# Editing a nanobody against a TipAS antibiotic-recognition domain

The target is the TipAS antibiotic-recognition domain-containing protein from *Clostridium*.

Target sequence: MCPLLYTNTNNKEKWGDINQETSEIFKGFAELRNSDPGSEEVQELVRRWQKYITDNFYTCTNEILSGLGLMYVEDERFKENLDKNGEGTAKLMAEAIKIYCSK

Starting nanobody, numbered sequentially from its first residue: QVQLVESGGGLVQAGGSLRLSCAASGYTSSIDAIGWFRQAPGKEREGVAAMSTVDPRILYADSVKGRFTISRDKGKNTVYLQMDSLKPEDTATYYCAAASVLLGGDGLWQWGQGTQVTVSS

Here is the predicted structure of the unmutated complex.
Amino acid sequence: MCPLLYTNTNNKEKWGDINQETSEIFKGFAELRNSDPGSEEVQELVRRWQKYITDNFYTCTNEILSGLGLMYVEDERFKENLDKNGEGTAKLMAEAIKIYCSK
Amino acid sequence: QVQLVESGGGLVQAGGSLRLSCAASGYTSSIDAIGWFRQAPGKEREGVAAMSTVDPRILYADSVKGRFTISRDKGKNTVYLQMDSLKPEDTATYYCAAASVLLGGDGLWQWGQGTQVTVSS
Repeated sequence: MCPLLYTNTNNKEKWGDINQETSEIFKGFAELRNSDPGSEEVQELVRRWQKYITDNFYTCTNEILSGLGLMYVEDERFKENLDKNGEGTAKLMAEAIKIYCSK
Repeated sequence: QVQLVESGGGLVQAGGSLRLSCAASGYTSSIDAIGWFRQAPGKEREGVAAMSTVDPRILYADSVKGRFTISRDKGKNTVYLQMDSLKPEDTATYYCAAASVLLGGDGLWQWGQGTQVTVSS
């Protein structure tokens, strides 16, 4: 669960970090949705997303991340949700993740 | 979307026990983690207990360790919080929450409406 090994870390700053980081990451993907998915800026967003998943849920290996990228565009439910940030967000994420995981 | 419905809250004497339930429905196969959070009047919402649906990780806040137990029905989308040795400090609205990395952005976290737990001294 969310860095739930929050032993004694249940303050406002902790909760702010967890929500703010995801907001910044997805805002970034949406803003760059028509950009080169291999660009340094987009690839950094993928790294931050992988780190967020690993820190908060489970170890997100490149193999797991690659699978997520495929699901983001192969299932309309997930694609439509991501594209609420801006049409094309899911596609950018999928392409960026594919590049990221091929390194 | 996942829908989360909490139940089992109430008024209990210090030292007593309650069991909260959270029934999840909708896109439940995509839930990566599910847990319980609480918010007391005038305080920020805090994590209480949670479990990963992907690995055997179960986590507790230090303030509830040894007193609260999170568990899940096999093959069902119901998660429980057994609360024993309750203290007045445990008085709060308790929320079930679930997260899915497939639902990123606004859909990453889904929250229930909450159930009130009041522990009298």

Every structure and outcome below was computed rather than measured, so the effects are a model's expectations and may not hold for real binding.

## The CDR3 loop, residues 102 to 105

The first step took the starting design as its template, the design each edit is built on and compared with. The edit was glycine 105 to phenylalanine. Gly105 sits in the binder's CDR3 and made only slight contact with the target's Phe26. All told, the phenylalanine variant was predicted to bind the target more weakly, so the template stayed as it was. The model gave no placement reliable enough to show new contacts. One possible reason is that a large ring is hard to fit where there had been no side chain at all.

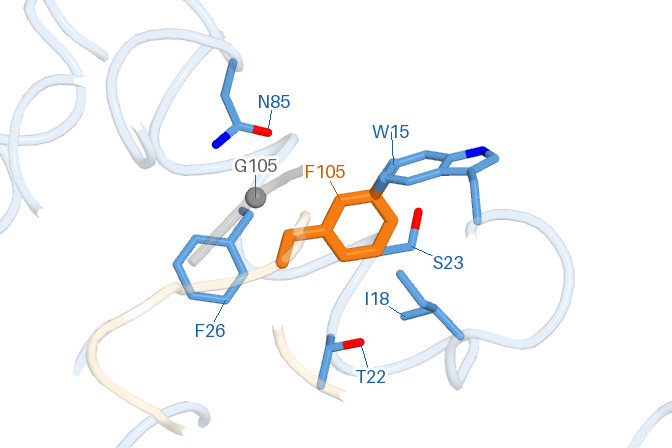
Close-up of glycine 105 to phenylalanine, with the old side chain in gray, the new one in orange and target residues including Trp15, Thr22 and Phe26 in blue. These views use one predicted model apiece and draw its polar contacts as dashes; the text counts only contacts that most of the models share.

The next step moved one residue back, with the edit glycine 104 to serine. Gly104 used its backbone to hydrogen-bond with the target's Asn81. Swapping in serine was expected to leave a weaker binder of the target, and the template was kept. Again the predicted pose was too uncertain to read, so the contacts don't explain the loss.

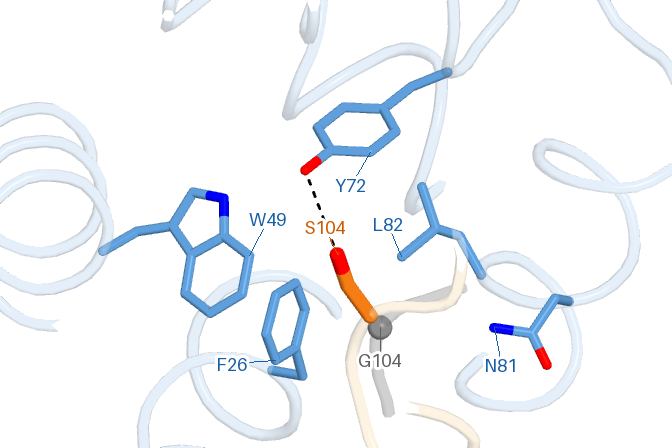
Close-up of glycine 104 to serine, near the target's Phe26, Trp49, Tyr72, Asn81 and Leu82.

Next came leucine 102 to methionine. Leu102, also in CDR3, was buried against Leu68, Met71, Tyr72 and Phe78 of the target, a largely greasy surface. Leucine 102 to methionine — predicted call: worse. The template did not change. No trustworthy pose came with the variant, but methionine is also hydrophobic, so the loss may come from swapping a compact, branched side chain for a longer, more flexible one.

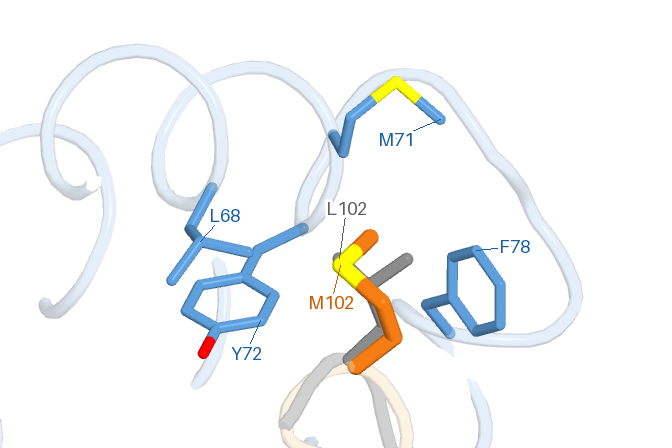
Close-up of leucine 102 to methionine, facing the target's Leu68, Met71, Tyr72 and Phe78.

The fourth step returned to position 104 with glycine to leucine, again putting the backbone hydrogen bond to the target's Asn81 at stake. Put simply, leucine was predicted to make this binder hold the target less tightly, and the template stood. The model could not place this variant with confidence either. Since polar serine and greasy leucine both scored lower here, polarity alone is an unlikely explanation.

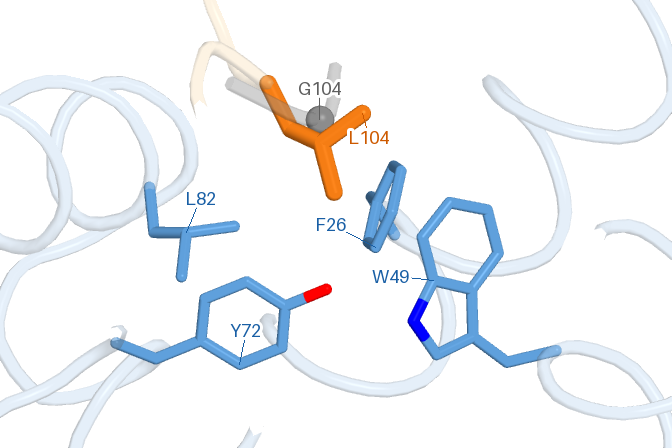
Close-up of glycine 104 to leucine, near the target's Phe26, Trp49, Tyr72 and Leu82.

## CDR2 and CDR1 around the target's Tyr58

Attention then shifted to CDR2, with aspartate 55 to glutamate. Asp55 only grazed the target's Phe57 and Tyr58. Evaluated in the model, the glutamate binder was expected to bind more strongly than the running best, and it became the new template. Glu55 rested against Tyr58 and hydrogen-bonded to both the backbone and the side chain of the target's Thr59, while the pose shifted somewhat. Glutamate keeps the negative charge but is one carbon longer, which probably let it reach Thr59.

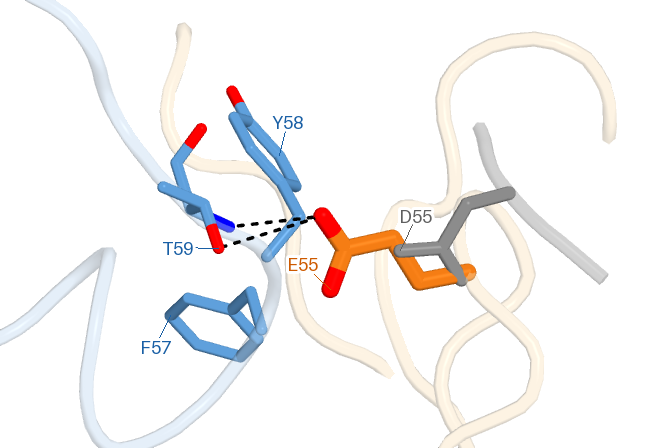
Close-up of aspartate 55 to glutamate, beside the target's Phe57, Tyr58 and Thr59.

The sixth step was aspartate 32 to tyrosine. Asp32 belongs to CDR1 and lay against the same target residue, Tyr58. All told, the tyrosine variant was predicted to bind far more weakly, and the glutamate 55 template was retained. No dependable pose was available to show why. The edit both removed a negative charge and added a bulky ring, and either could be to blame.

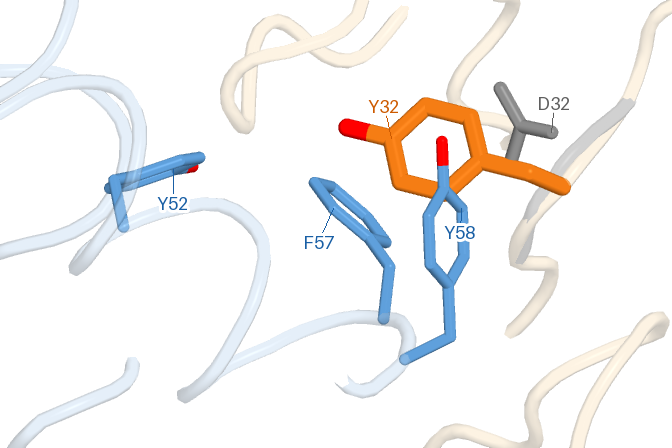
Close-up of aspartate 32 to tyrosine, with the variant laid onto the earlier design's pose near the target's Tyr52, Phe57 and Tyr58.

## Hydrophobic contacts in CDR3 and CDR2

Position 102 came up again, this time as leucine to phenylalanine. In the current template, Leu102 nestled among the target's Leu68, Met71 and Phe78. Swapping in phenylalanine was expected to leave a much weaker binder, so the edit was dropped. Phe102 touched the same three residues in a shifted pose, so the contact list does not account for the drop. The ring may simply be a poorer fit than leucine in that space.

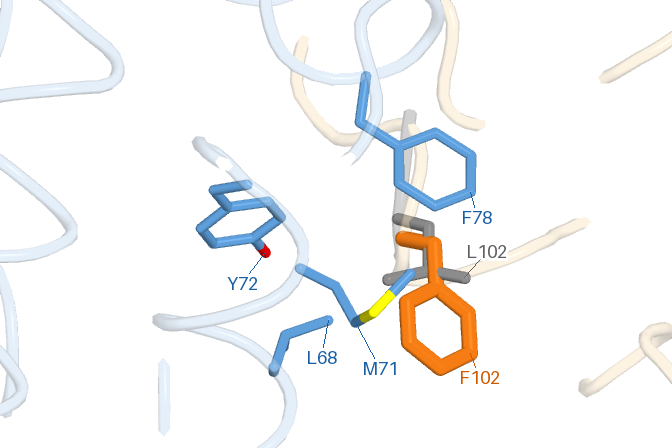
Close-up of leucine 102 to phenylalanine, facing the target's Leu68, Met71, Tyr72 and Phe78.

In CDR2, the next edit was valine 54 to serine. Val54 pressed against the target's Tyr58. Valine 54 to serine — predicted call: worse. The template remained in place. Ser54 only skimmed Tyr58, and the binder's Leu108 lost its contact with the target's Trp49 as the pose shifted. The likely reason is that serine, smaller and more polar, gives the tyrosine ring less hydrophobic surface.

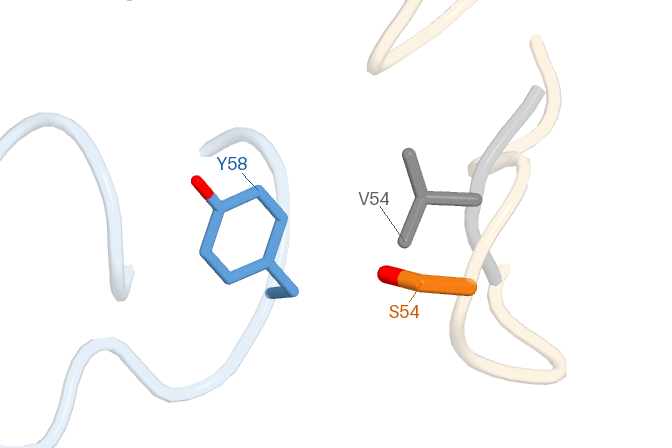
Close-up of valine 54 to serine, beside the target's Tyr58.

Back in CDR3, the ninth step was leucine 103 to phenylalanine. Leu103 leaned on the target's Phe78, and its backbone hydrogen-bonded to Asn81. Put simply, phenylalanine was predicted to make this binder hold the target more tightly, and the edit was carried forward. Phe103 kept both of those interactions and also covered Arg77 and the side of Asn81, while the backbone of the binder's Gly107 gained a hydrogen bond to Asn81. The larger aromatic surface plausibly explains the wider contact.

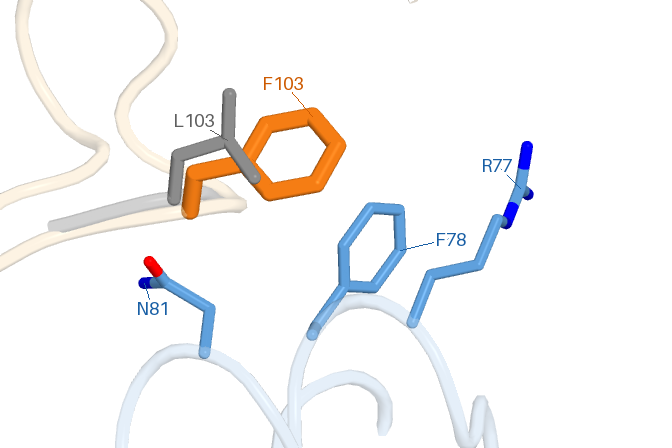
Close-up of leucine 103 to phenylalanine, against the target's Arg77, Phe78 and Asn81.

On this new template, the edit was leucine 102 to glycine, which put the contacts with the target's Leu68, Met71 and Phe78 at stake. Evaluated in the model, the glycine binder was expected to bind far more weakly than the running best, and it was set aside. Gly102 had only faint contacts left, Gly104 and Gly107 both lost their hydrogen bonds to Asn81, and Leu108 came away from Trp49. New contacts from the binder's Ser30, Arg57 and Ser100 did not make up for this. Losing a whole hydrophobic side chain from a greasy pocket is the probable cause.

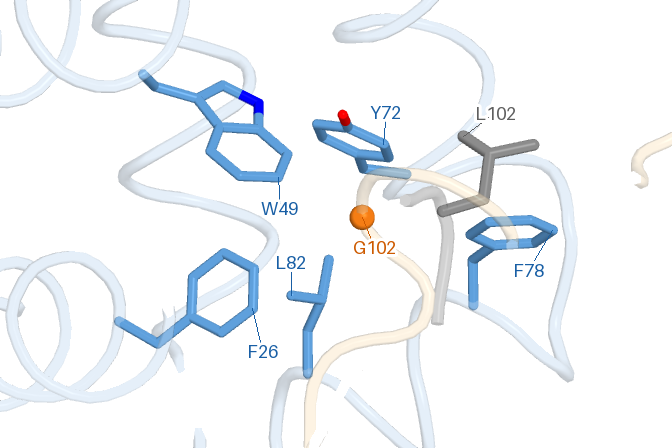
Close-up of leucine 102 to glycine, with the old binder laid onto the new pose near the target's Phe26, Trp49, Tyr72, Phe78 and Leu82.

## Returning to CDR1, CDR3 and CDR2

The eleventh step was aspartate 32 to arginine, at the CDR1 position next to the target's Tyr58. All told, the arginine variant was predicted to bind much more weakly, and the template was unchanged. The binder settled into a different pose, where Arg32 hydrogen-bonded to the target's Asn19 through both backbone and side chain and also touched Phe57. Like tyrosine, arginine is larger than aspartate and lacks its negative charge, so the two edits cannot separate size from charge.

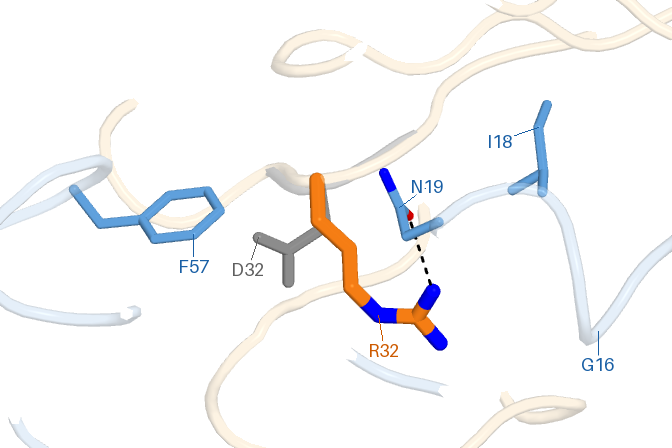
Close-up of aspartate 32 to arginine, with the old binder laid onto the new pose near the target's Gly16, Ile18, Asn19 and Phe57.

Glycine 105 to alanine followed. Gly105 now brushed the target's Phe26 and Leu82. Swapping in alanine was expected to leave a weaker binder of the target, and the template was kept. Ala105 did settle against Phe26, but the pose shifted, costing Gly107 its hydrogen bond to Asn81 and Leu108 its contact with Trp49. Even one added methyl group may disturb the loop here.

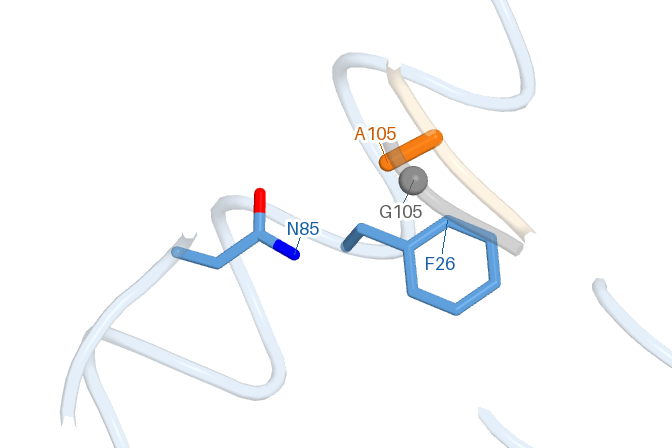
Close-up of glycine 105 to alanine, near the target's Phe26 and Asn85.

In CDR2, the next edit was serine 52 to isoleucine. The side chain of Ser52 hydrogen-bonded to the backbone of the target's Phe57. Serine 52 to isoleucine — predicted call: no real difference. The template therefore stayed. Ile52 exchanged the hydrogen bond for hydrophobic contact with Phe57, and small gains and losses elsewhere came with a shifted pose. The two kinds of contact may be worth about the same here.

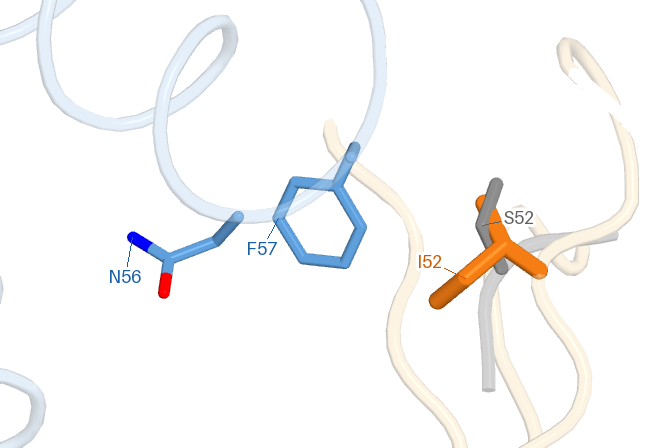
Close-up of serine 52 to isoleucine, beside the target's Asn56 and Phe57.

Leucine 108 to aspartate came next. Leu108, in CDR3, was surrounded by the target's Thr22, Trp49, Tyr52 and Phe57. Put simply, aspartate was predicted to make this binder hold the target far less tightly, and it was not adopted. Asp108 formed a hydrogen bond to Asn81 but lost all four earlier contacts, and the binder's Trp109 left Ile18. A charged group is a likely mismatch for a mostly aromatic pocket.

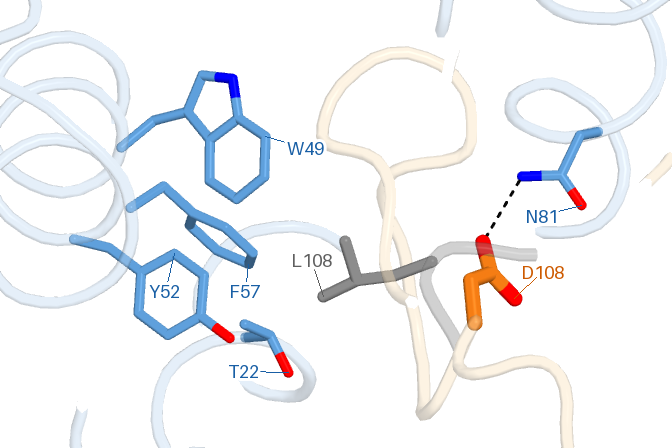
Close-up of leucine 108 to aspartate, among the target's Thr22, Trp49, Tyr52, Phe57 and Asn81.

Position 104 was edited once more, glycine to proline, with its backbone hydrogen bond to the target's Asn81 still in play. Evaluated in the model, the proline binder was expected to bind about as strongly as the running best, so the template did not change. Pro104 kept that bond and added contact with Phe26, Trp49, Tyr72 and Leu82. In exchange, Phe103 and Gly107 lost their backbone bonds to Asn81, and Leu102 moved off Leu68. These gains and losses may roughly cancel.

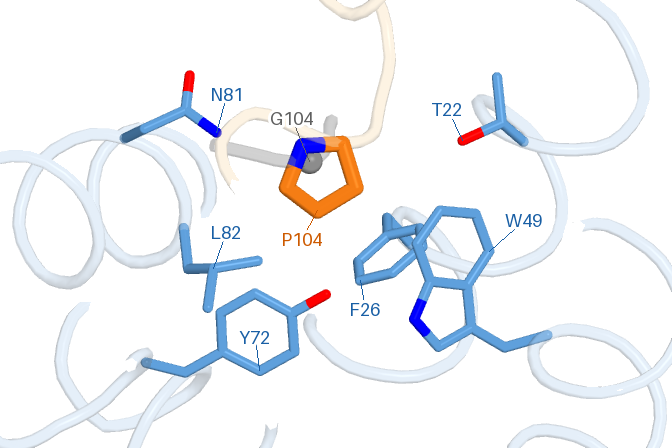
Close-up of glycine 104 to proline, near the target's Thr22, Phe26, Trp49, Tyr72, Asn81 and Leu82.

## The far edge of CDR2

The next step was leucine 59 to tyrosine. Leu59, late in CDR2, sat against the target's Trp15. All told, the tyrosine variant was predicted to bind the target more strongly, and it became the template. Tyr59 turned to Leu4 and Leu5 and hydrogen-bonded to Glu13. Nearby, the backbones of the binder's Arg45 and Gly47 paired with those of Trp15 and Glu13, although the binder's Glu46 now sat close to the like-charged Glu13. Tyrosine probably suits this edge because it offers both a ring for the leucines and a hydroxyl for the glutamate.

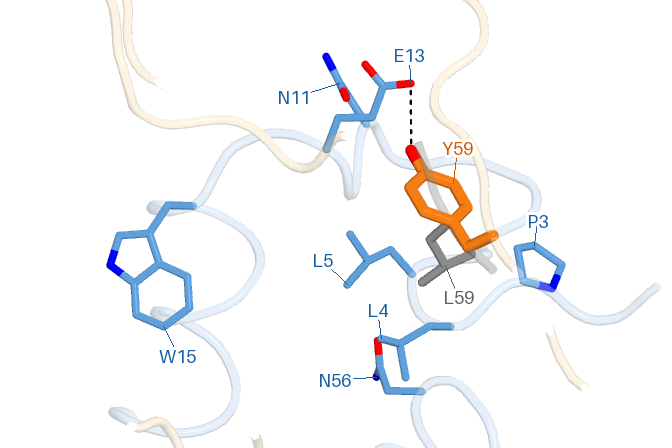
Close-up of leucine 59 to tyrosine, near the target's Leu4, Leu5, Glu13 and Trp15.

Arginine 57 to serine was tried on that template. Arg57, also in CDR2, hydrogen-bonded through its side chain to the backbone of the target's Thr54 and lay along Tyr58. Swapping in serine was expected to leave an equally good binder, so the template stood. Ser57 touched only Cys2. Arginine's contacts may therefore add little overall.

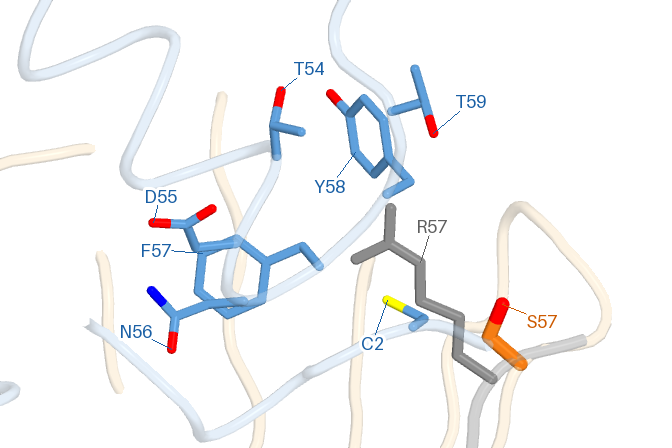
Close-up of arginine 57 to serine, near the target's Cys2, Thr54, Phe57, Tyr58 and Thr59.

## The design that remained

The overall best was the design carrying glutamate 55, phenylalanine 103 and tyrosine 59, predicted to bind far more strongly than the starting nanobody.

Final sequence: QVQLVESGGGLVQAGGSLRLSCAASGYTSSIDAIGWFRQAPGKEREGVAAMSTVEPRIYYADSVKGRFTISRDKGKNTVYLQMDSLKPEDTATYYCAAASVLFGGDGLWQWGQGTQVTVSS

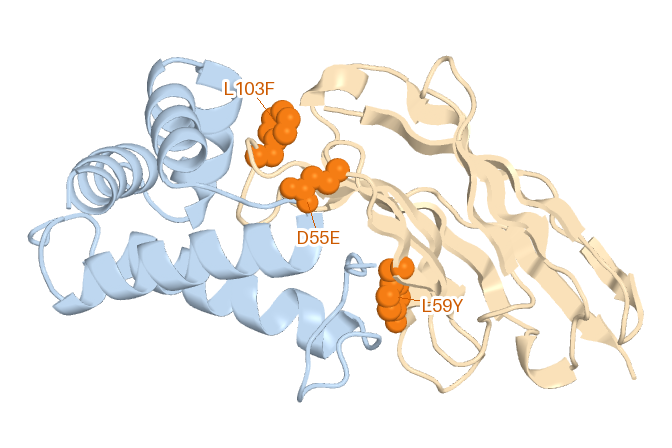
The whole final complex, with the target in pale blue, the binder in pale orange and the side chains that differ from the start as orange spheres.

## What this target wants from a binder

The predictions favor a hydrophobic core from CDR3. Position 102 did best as leucine, facing Leu68, Met71 and Phe78: methionine, phenylalanine and glycine all fell short. Position 103 favored phenylalanine over leucine, across Arg77, Phe78 and Asn81. Position 108 favored leucine over a charged aspartate among Trp49, Tyr52 and Phe57.

Around that core, CDR2 gained from side chains matched to their neighbors: glutamate at 55 to reach Thr59, valine rather than serine at 54 against Tyr58, and tyrosine at 59 for Leu4, Leu5 and Glu13. In CDR1, aspartate at 32 was clearly preferred to tyrosine or arginine, though whether for its size or its charge is unresolved.

The predictions advise against adding any side chain at glycine 105, where even alanine cost something. Glycine 104 is less strict: serine and leucine were worse, but proline was neutral. Positions 52 and 57 look the most forgiving, since the one edit tried at each changed little.